A binder for this site on bacteriohemerythrin has to cover a strip of nonpolar side chains on neighbouring helices while accommodating the amides and charged groups that border it. Every structure described here is a computed model, and every gain, loss or lack of change in binding is an estimate rather than a measurement.

Target sequence: METGNELIDSEHRMLFDAINQLLDACATGSGRTQITQTAQFLADYVDQHFSDEEKLQRENEYPHYKSHHTFHIKYKEMIRNLSNEFKHSEVTVQKVGELNRLVSILISHIKSEDKRLANYLKGQDV

Starting design, an 88-residue minibinder: SIEKELEKIDKYIDKIEKGGADLDDIYKIQVIHMFMMIIYELYEDEISEKEKKMKKKQVKKMIKLLKKLSKKYGIDLSEEIKEYEKEL

The two are predicted to dock like this:
């Protein structure tokens, strides 16, 4: 999905690259180690992506800021808790399943809400 | 390119099917699904209608493999299977 906002689009590519790297690691037998690193990356990624998005929202008086902020707080807590679990205990099918679910939730959020924000920003410039 | 990445997904799924699925393949399937979500949902506008139909075929294959692995190793994968079935 290209939103037309360079920062947002670059952050979507960072997510793409991270999961692609995890897939390659699984193919070469180092997937368990890479899963932990990927969970940490996602926690850091989400902090940065949501911060950048919220800055754009505030700077442009985006009408849906409150609902975005509420989702961002809850999601950041979930991914950070999961990342800490990966750091402090063994990789399990259940934890990787939870990571998969959190990635799915993130993609749904990005698909609908980040595109809406980008379209709002384009409409203000016209 | 997206086409190249879709070929990669097919290659990995086929490899698991043909290679006699083992315990580590559960993790691989979960990671393949993460990557599929990025490609098919986030980059949906760049995917043809033919490729969107291939998603369902790919998801059906992964569900079948997860059921096989769950039975083979006695691992409860019901939550994962339920989530993937929502995509059909």
């Amino acid at each position: 999905m290209e939103t037309g906002n360079e920062l947002i689009d670059s952050e979507h590519r960072m997510l793409f690259d991270a999961i692609n790297q995890l897939l390659d690691a699984c193919a070469t037998g180092s997937g368990r180690t890479q899963i932990t690193q990927t969970a940490q990356f996602l926690a850091d990624y989400v902090d940065q992506h949501f911060s950048d998005e919220e800055k754009l929202q505030r700077e442009n008086e985006y009408p849906h800021y409150k609902s975005h902020h509420t989702f961002h707080i809850k999601y950041k807590e979930m991914i950070r808790n999961l990342s800490n679990e990966f750091k402090h205990s063994e990789v399990t099918v259940q934890k990787v399943g939870e990571l998969n679910r959190l990635v799915s939730i993130l993609i749904s959020h990005i698909k609908s809400e980040d595109k809406r924000l980008a379209n709002y920003l384009k409409g203000q410039d016209v | 390119s997206i086409e190249k990445e879709l070929e990669k997904i097919d290659k990995y799924i086929d490899k698991i099917e043909k290679g006699g699925a083992d315990l580590d393949d559960i993790y691989k399937i979960q990671v393949i699904h993460m990557f599929m979500m990025i490609i098919y949902e986030l980059y949906e506008d760049e995917i043809s209608e033919k490729e969107k139909k291939m998603k369902k075929k790919q998801v059906k294959k992964m569900i079948k493999l997860l059921k096989k692995l769950s039975k083979k190793y006695g691992i409860d994968l019901s939550e994962e299977i339920k989530e993937y079935e929502k995509e059909l």

The binder's second helix lies along the site, presenting Val31, Met34, Phe35 and Ile38 to target residues including Phe16, Ile19, Leu23 and Val103. Its first helix runs beside the target's Asn20 and Asp24, and its fourth reaches Asn100. Each round edits the working design, the best one so far.

Round 1 combines E5A and Y12F in the first helix, and predicted binding is essentially unchanged. Alanine touches the target's Phe16 as glutamate does. Phenylalanine lacks the hydroxyl of Tyr12, loses the hydrogen bond to the target's Asp24, and shifts from Leu23 and Ala27 to Cys26. That bond appears dispensable, at least within this pair of edits. Neither is kept.

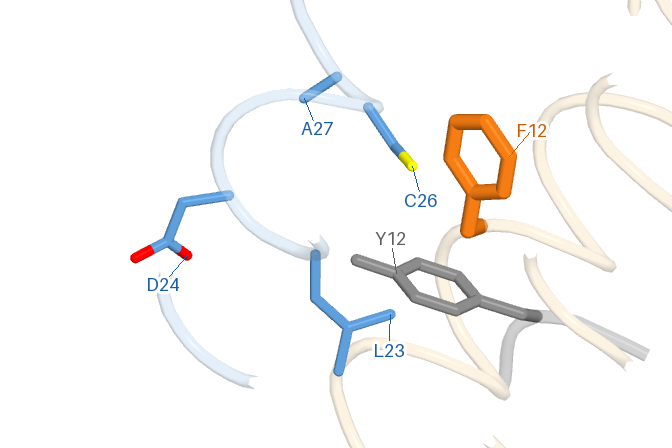
Y12F beside Leu23, Asp24, Cys26 and Ala27, with the old side chain in gray, the new one in orange and target residues in blue. Only one of the repeated predictions is pictured each time, with dashes for its possible hydrogen bonds; the discussion ignores those that don't recur across predictions.

Round 2 makes M34S in the middle of the second helix, and predicted binding is much weaker. Methionine lies against the target's Leu99, Asn100 and Val103. Serine hydrogen-bonds to Asn100 and still meets Val103, but no longer reaches Leu99, and the salt bridge from binder Asp24 to target Arg32 also goes. A hydrogen bond is probably poor compensation for the lost nonpolar bulk, and Met34 stays.

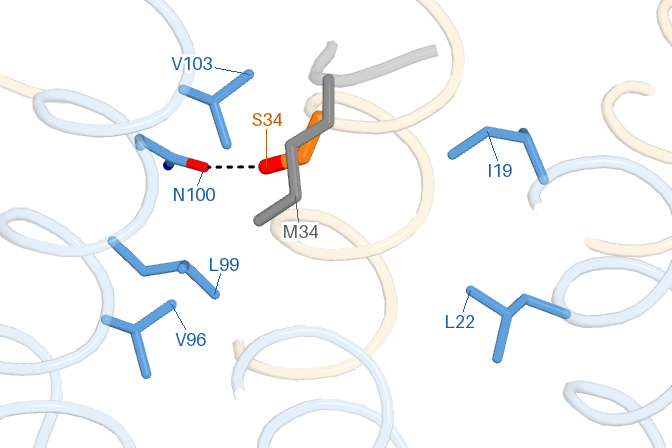
M34S with the target's Leu99, Asn100 and Val103.

In round 3, Y12K and I38A together are predicted to impair binding severely. The variant cannot be placed on the target with confidence, so its contacts are unknown. Ile38 normally nestles among the target's Leu15, Phe16, Ile19 and Ile107, where alanine would plausibly leave a cavity, but losing the ring at binder position 12 may also contribute. Both edits are dropped.

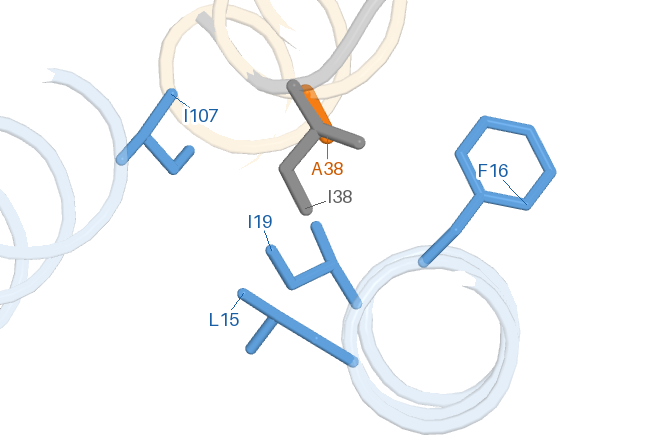
The I38A site among the target's Leu15, Phe16, Ile19 and Ile107.

Round 4 tries I32W on the second helix, giving weaker predicted binding. Isoleucine only grazes the target's Leu23, whereas tryptophan rests against it and hydrogen-bonds to Gln34. Meanwhile the binder's Lys8, Asp24 and Leu42 lose their packing or salt bridge with the target's Leu23, Arg32 and Met1, respectively. The large ring seems to disturb more than it adds, and it is not adopted.

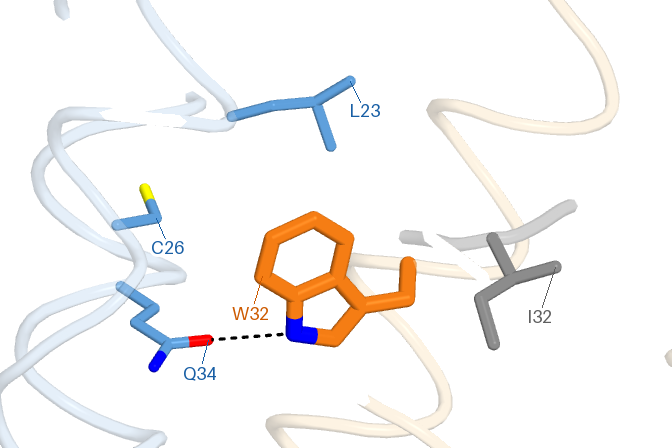
I32W near the target's Leu23, Cys26 and Gln34.

Round 5 introduces E46V in the loop after the second helix, and predicted binding is stronger. Glutamate sits close to the target's Glu2, while valine makes no lasting contact with the target. The likely benefit is relief of repulsion between negative charges. Farther away, binder Tyr27 moves from the target's Val91, Thr92 and Val93 toward Cys26. E46V enters the working design.

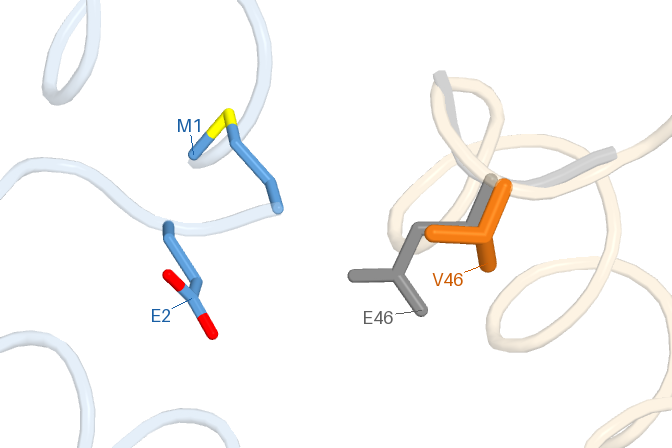
E46V with the target's Met1 and Glu2.

Round 6 pairs K28Q with Q30P, with little effect on predicted binding. Glutamine at 28 preserves lysine's contact with the target's Cys26. Proline at 30 gives up a hydrogen bond to the backbone of target Val93, keeps Val96 and adds Asn100. Proline usually strains a helix, so this tolerance is surprising, although the edits could be offsetting each other. The working design is unchanged.

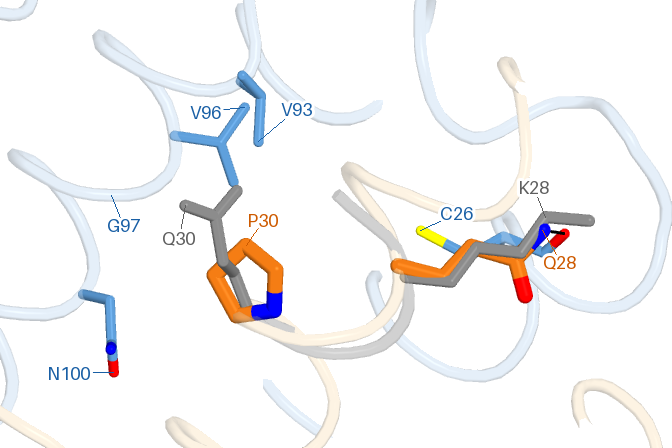
K28Q and Q30P with the target's Cys26, Val93, Val96 and Asn100.

Round 7 returns to I32W, now alongside Val46, and predicted binding is far weaker. This time tryptophan settles against the target's Cys26. Binder Lys8 loses its hold on the target's Asn20 and Leu23, and Tyr12 its hydrogen bond to target Asp24. In both backgrounds, extra bulk here appears to dislodge the first helix's contacts, so Ile32 remains.

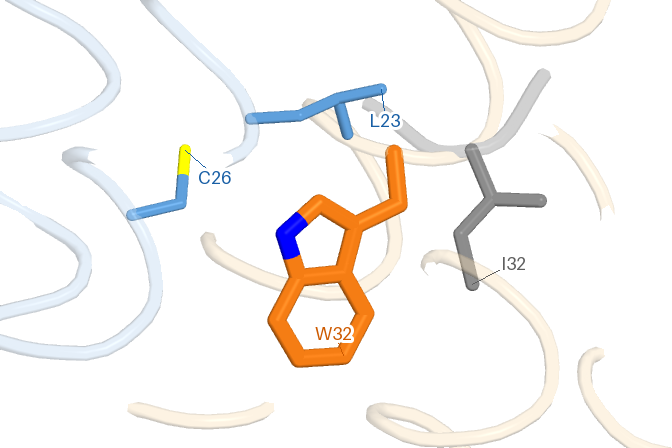
I32W beside the target's Leu23 and Cys26.

In round 8, E83L on the fourth helix is predicted to improve binding. Glutamate has no consistent partner, but leucine lies across the target's Asn100, Arg101 and Ser104. Even polar residues offer carbon surfaces to a nonpolar side chain, and covering them probably widens the interface. Binder Tyr27 also returns to the target's Val91, Thr92 and Val93. E83L is carried forward.

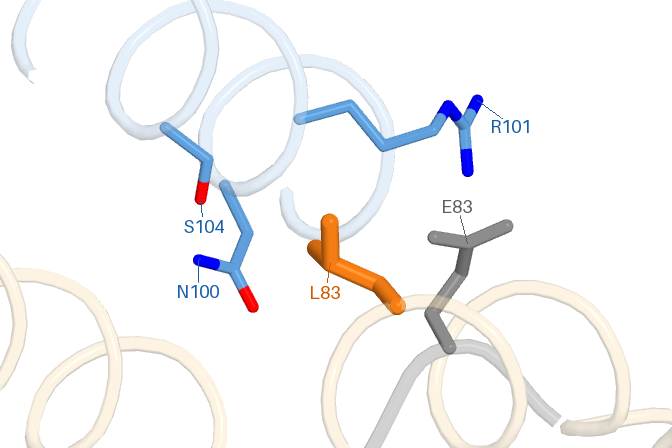
E83L with the target's Asn100, Arg101 and Ser104.

Round 9 makes Y27E near the start of the second helix, and predicted binding falls sharply. Tyrosine spans the target's Arg32, Val91, Thr92, Val93 and Val96. Glutamate forms a salt bridge with Arg32 but abandons Val91 and Thr92, suggesting that broad coverage by a ring is worth more here than an added charge pair. Tyr27 is retained.

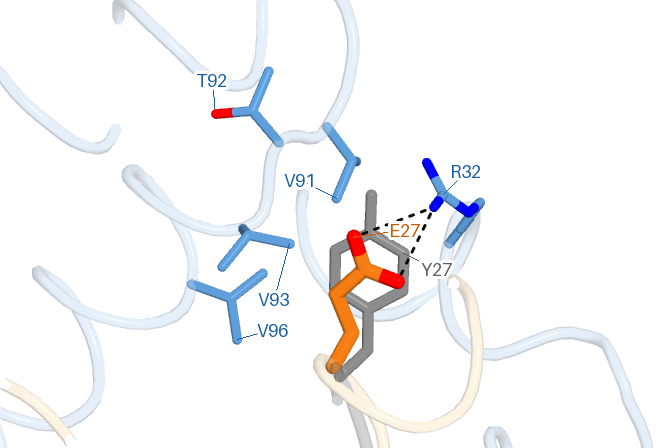
Y27E among the target's Arg32, Val91, Thr92, Val93 and Val96.

With V31E in round 10, predicted binding is much weaker. Valine fits against the target's Leu22, Leu23 and Cys26, and no reliable bound arrangement emerges for the variant. Burying a carboxylate there would presumably strip it of water without supplying a charged partner. The edit is discarded.

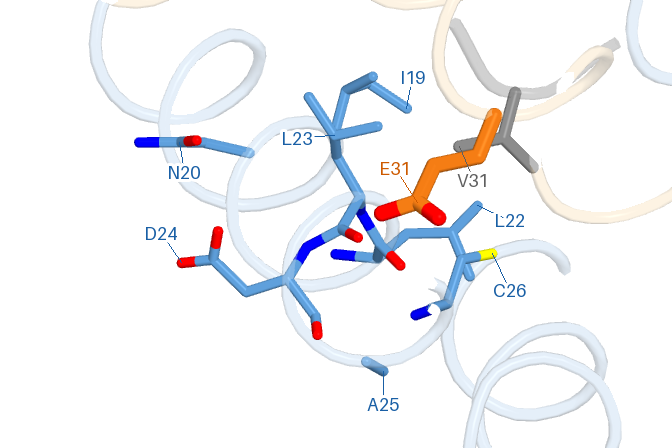
V31E, laid onto the earlier design's pose, near the target's Leu22, Leu23 and Cys26.

Round 11 brings E5R and M34F, which together are predicted to impair binding greatly. Arginine stays on the target's Phe16, adding a hydrogen bond to its backbone, contact with Asn20 and a salt bridge to Asp17. Phenylalanine keeps target Val103 but leaves Leu99 and Asn100 for Thr38, Phe41 and Leu42. A rigid ring may fit less well than flexible methionine, though the loss cannot be assigned to either edit alone. Neither is kept.

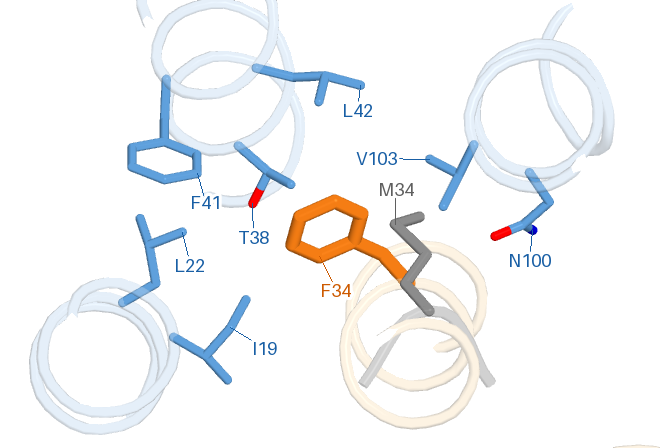
M34F with the target's Thr38, Phe41, Leu42 and Val103.

Round 12 tests K8L on the first helix, and predicted binding drops steeply. Lysine hydrogen-bonds to the target's Asn20, lays its carbon chain along Leu23 and pairs its charge with Asp24. Leucine merely brushes that aspartate and can make neither polar interaction, which likely explains the loss. Lys8 stays.

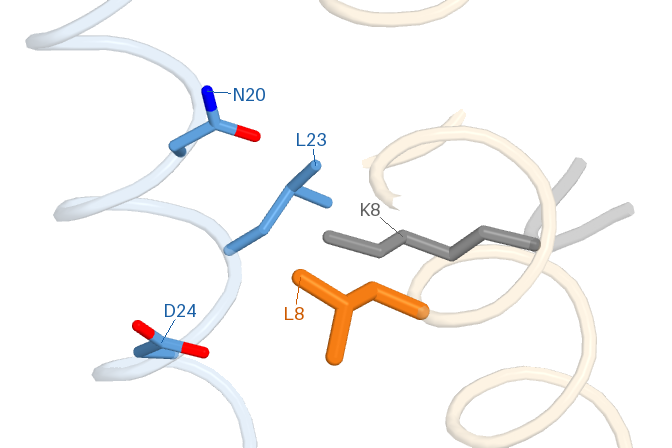
K8L beside the target's Asn20, Leu23 and Asp24.

In round 13, M34T leaves predicted binding far weaker. Of methionine's target partners, threonine retains only Val103, and binder Val31 also parts from target Leu22. This short, branched side chain apparently cannot fill the same space, and it is set aside.

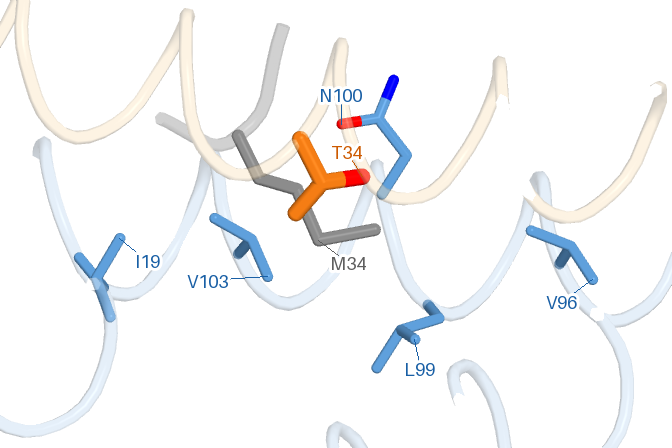
M34T with the target's Leu99, Asn100 and Val103.

Round 14 repeats M34S in the current working design, and it is again predicted to impair binding severely. Serine once more hydrogen-bonds to the target's Asn100 and touches Val103. Every replacement tried at this position loses target Leu99, which points to a need for methionine's long, flexible reach. Met34 is kept.

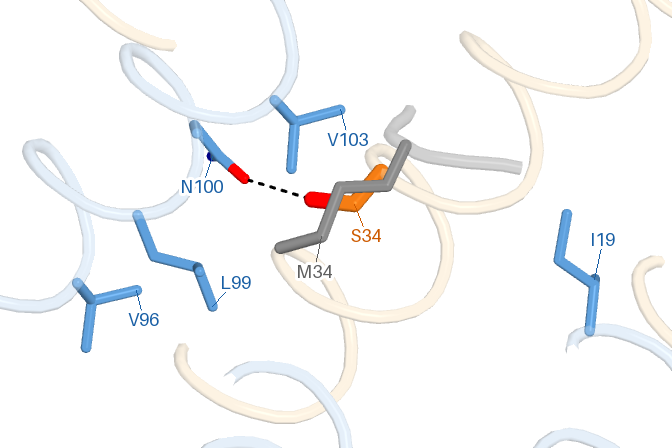
M34S among the target's Ile19, Leu99, Asn100 and Val103.

Round 15 combines M37L and E41L toward the end of the second helix, and predicted binding is stronger. Leu37 keeps methionine's contacts with the target's Ser104 and Ile107 and adds Val103. Leu41 trades a salt bridge to target Lys111 for nonpolar contact with Met1, Ile107, Ile110 and Lys111, plus a hydrogen bond between its backbone and that of Met1. Neighbouring binder Leu42 shifts from the target's Ile107 and Ile110 to Phe16. Fuller hydrophobic coverage probably outweighs the lost charge pair, though the share of each edit is unknown. Both join the working design.

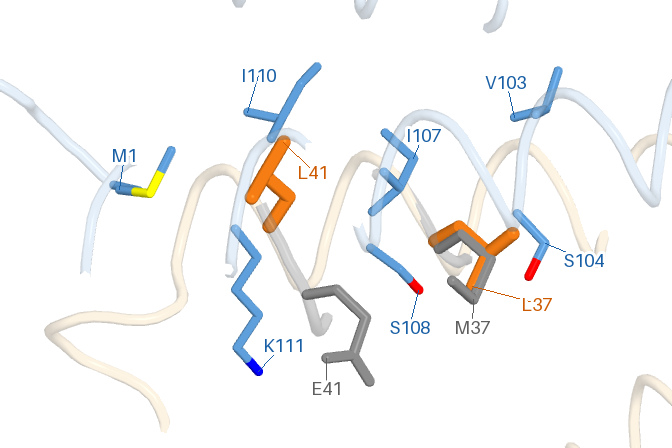
M37L and E41L with the target's Met1, Val103, Ile107, Ile110 and Lys111.

In round 16, H33Q on the second helix is predicted to impair binding. Histidine hydrogen-bonds to the target's Asn100, whereas glutamine only touches it, and binder Tyr84 loses its packing against the same residue. Glutamine is capable of hydrogen bonding, so the difference may lie in how the histidine ring positions its nitrogen. His33 remains.

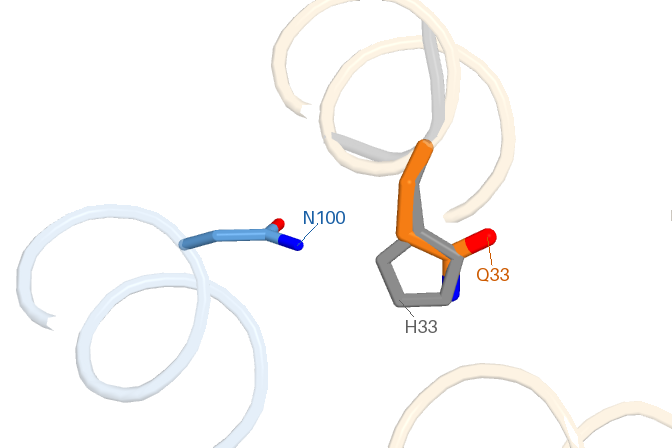
H33Q beside the target's Asn100.

The best design overall comes from round 15. It carries M37L, E41L, E46V and E83L, has a confidently modelled interface, and is predicted to bind much more strongly than the starting design.

Final sequence: SIEKELEKIDKYIDKIEKGGADLDDIYKIQVIHMFMLIIYLLYEDVISEKEKKMKKKQVKKMIKLLKKLSKKYGIDLSEEIKLYEKEL

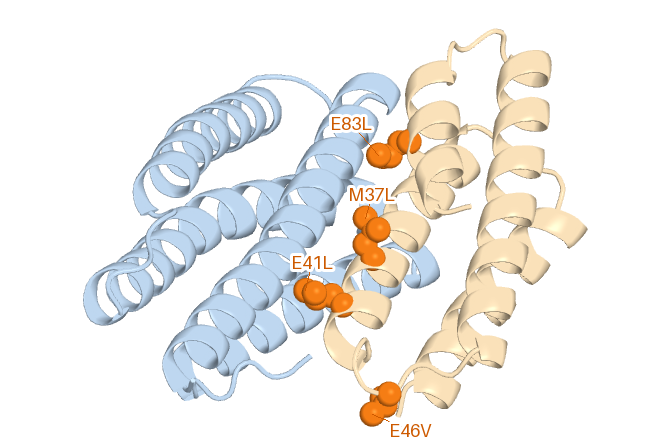
The final complex, with the target in pale blue, the binder in pale orange and side chains that differ from the start as orange spheres.

For this target, the predictions favor a helix with a closely fitted nonpolar face. On the binder, that means an aromatic ring at 27, a compact hydrophobic side chain at 31 and methionine at 34. Phe35 and Ile38 cover the target's Phe16 and Ile19, although the first is untested and the second is changed only in a pair. Leucines at binder positions 37 and 41, taken together, extend this face, and leucine at 83 broadens it.

At the margins, the predictions favor the binder's Lys8 facing the target's Asn20 and Asp24, its His33 facing Asn100, and an uncharged residue at 46 in place of an acid near the target's Glu2. They argue against glutamate at binder positions 27 or 31, short polar side chains at 34, leucine at 8 and the bulk of tryptophan at 32. A new hydrogen bond or salt bridge is not expected to strengthen binding here when it costs established packing.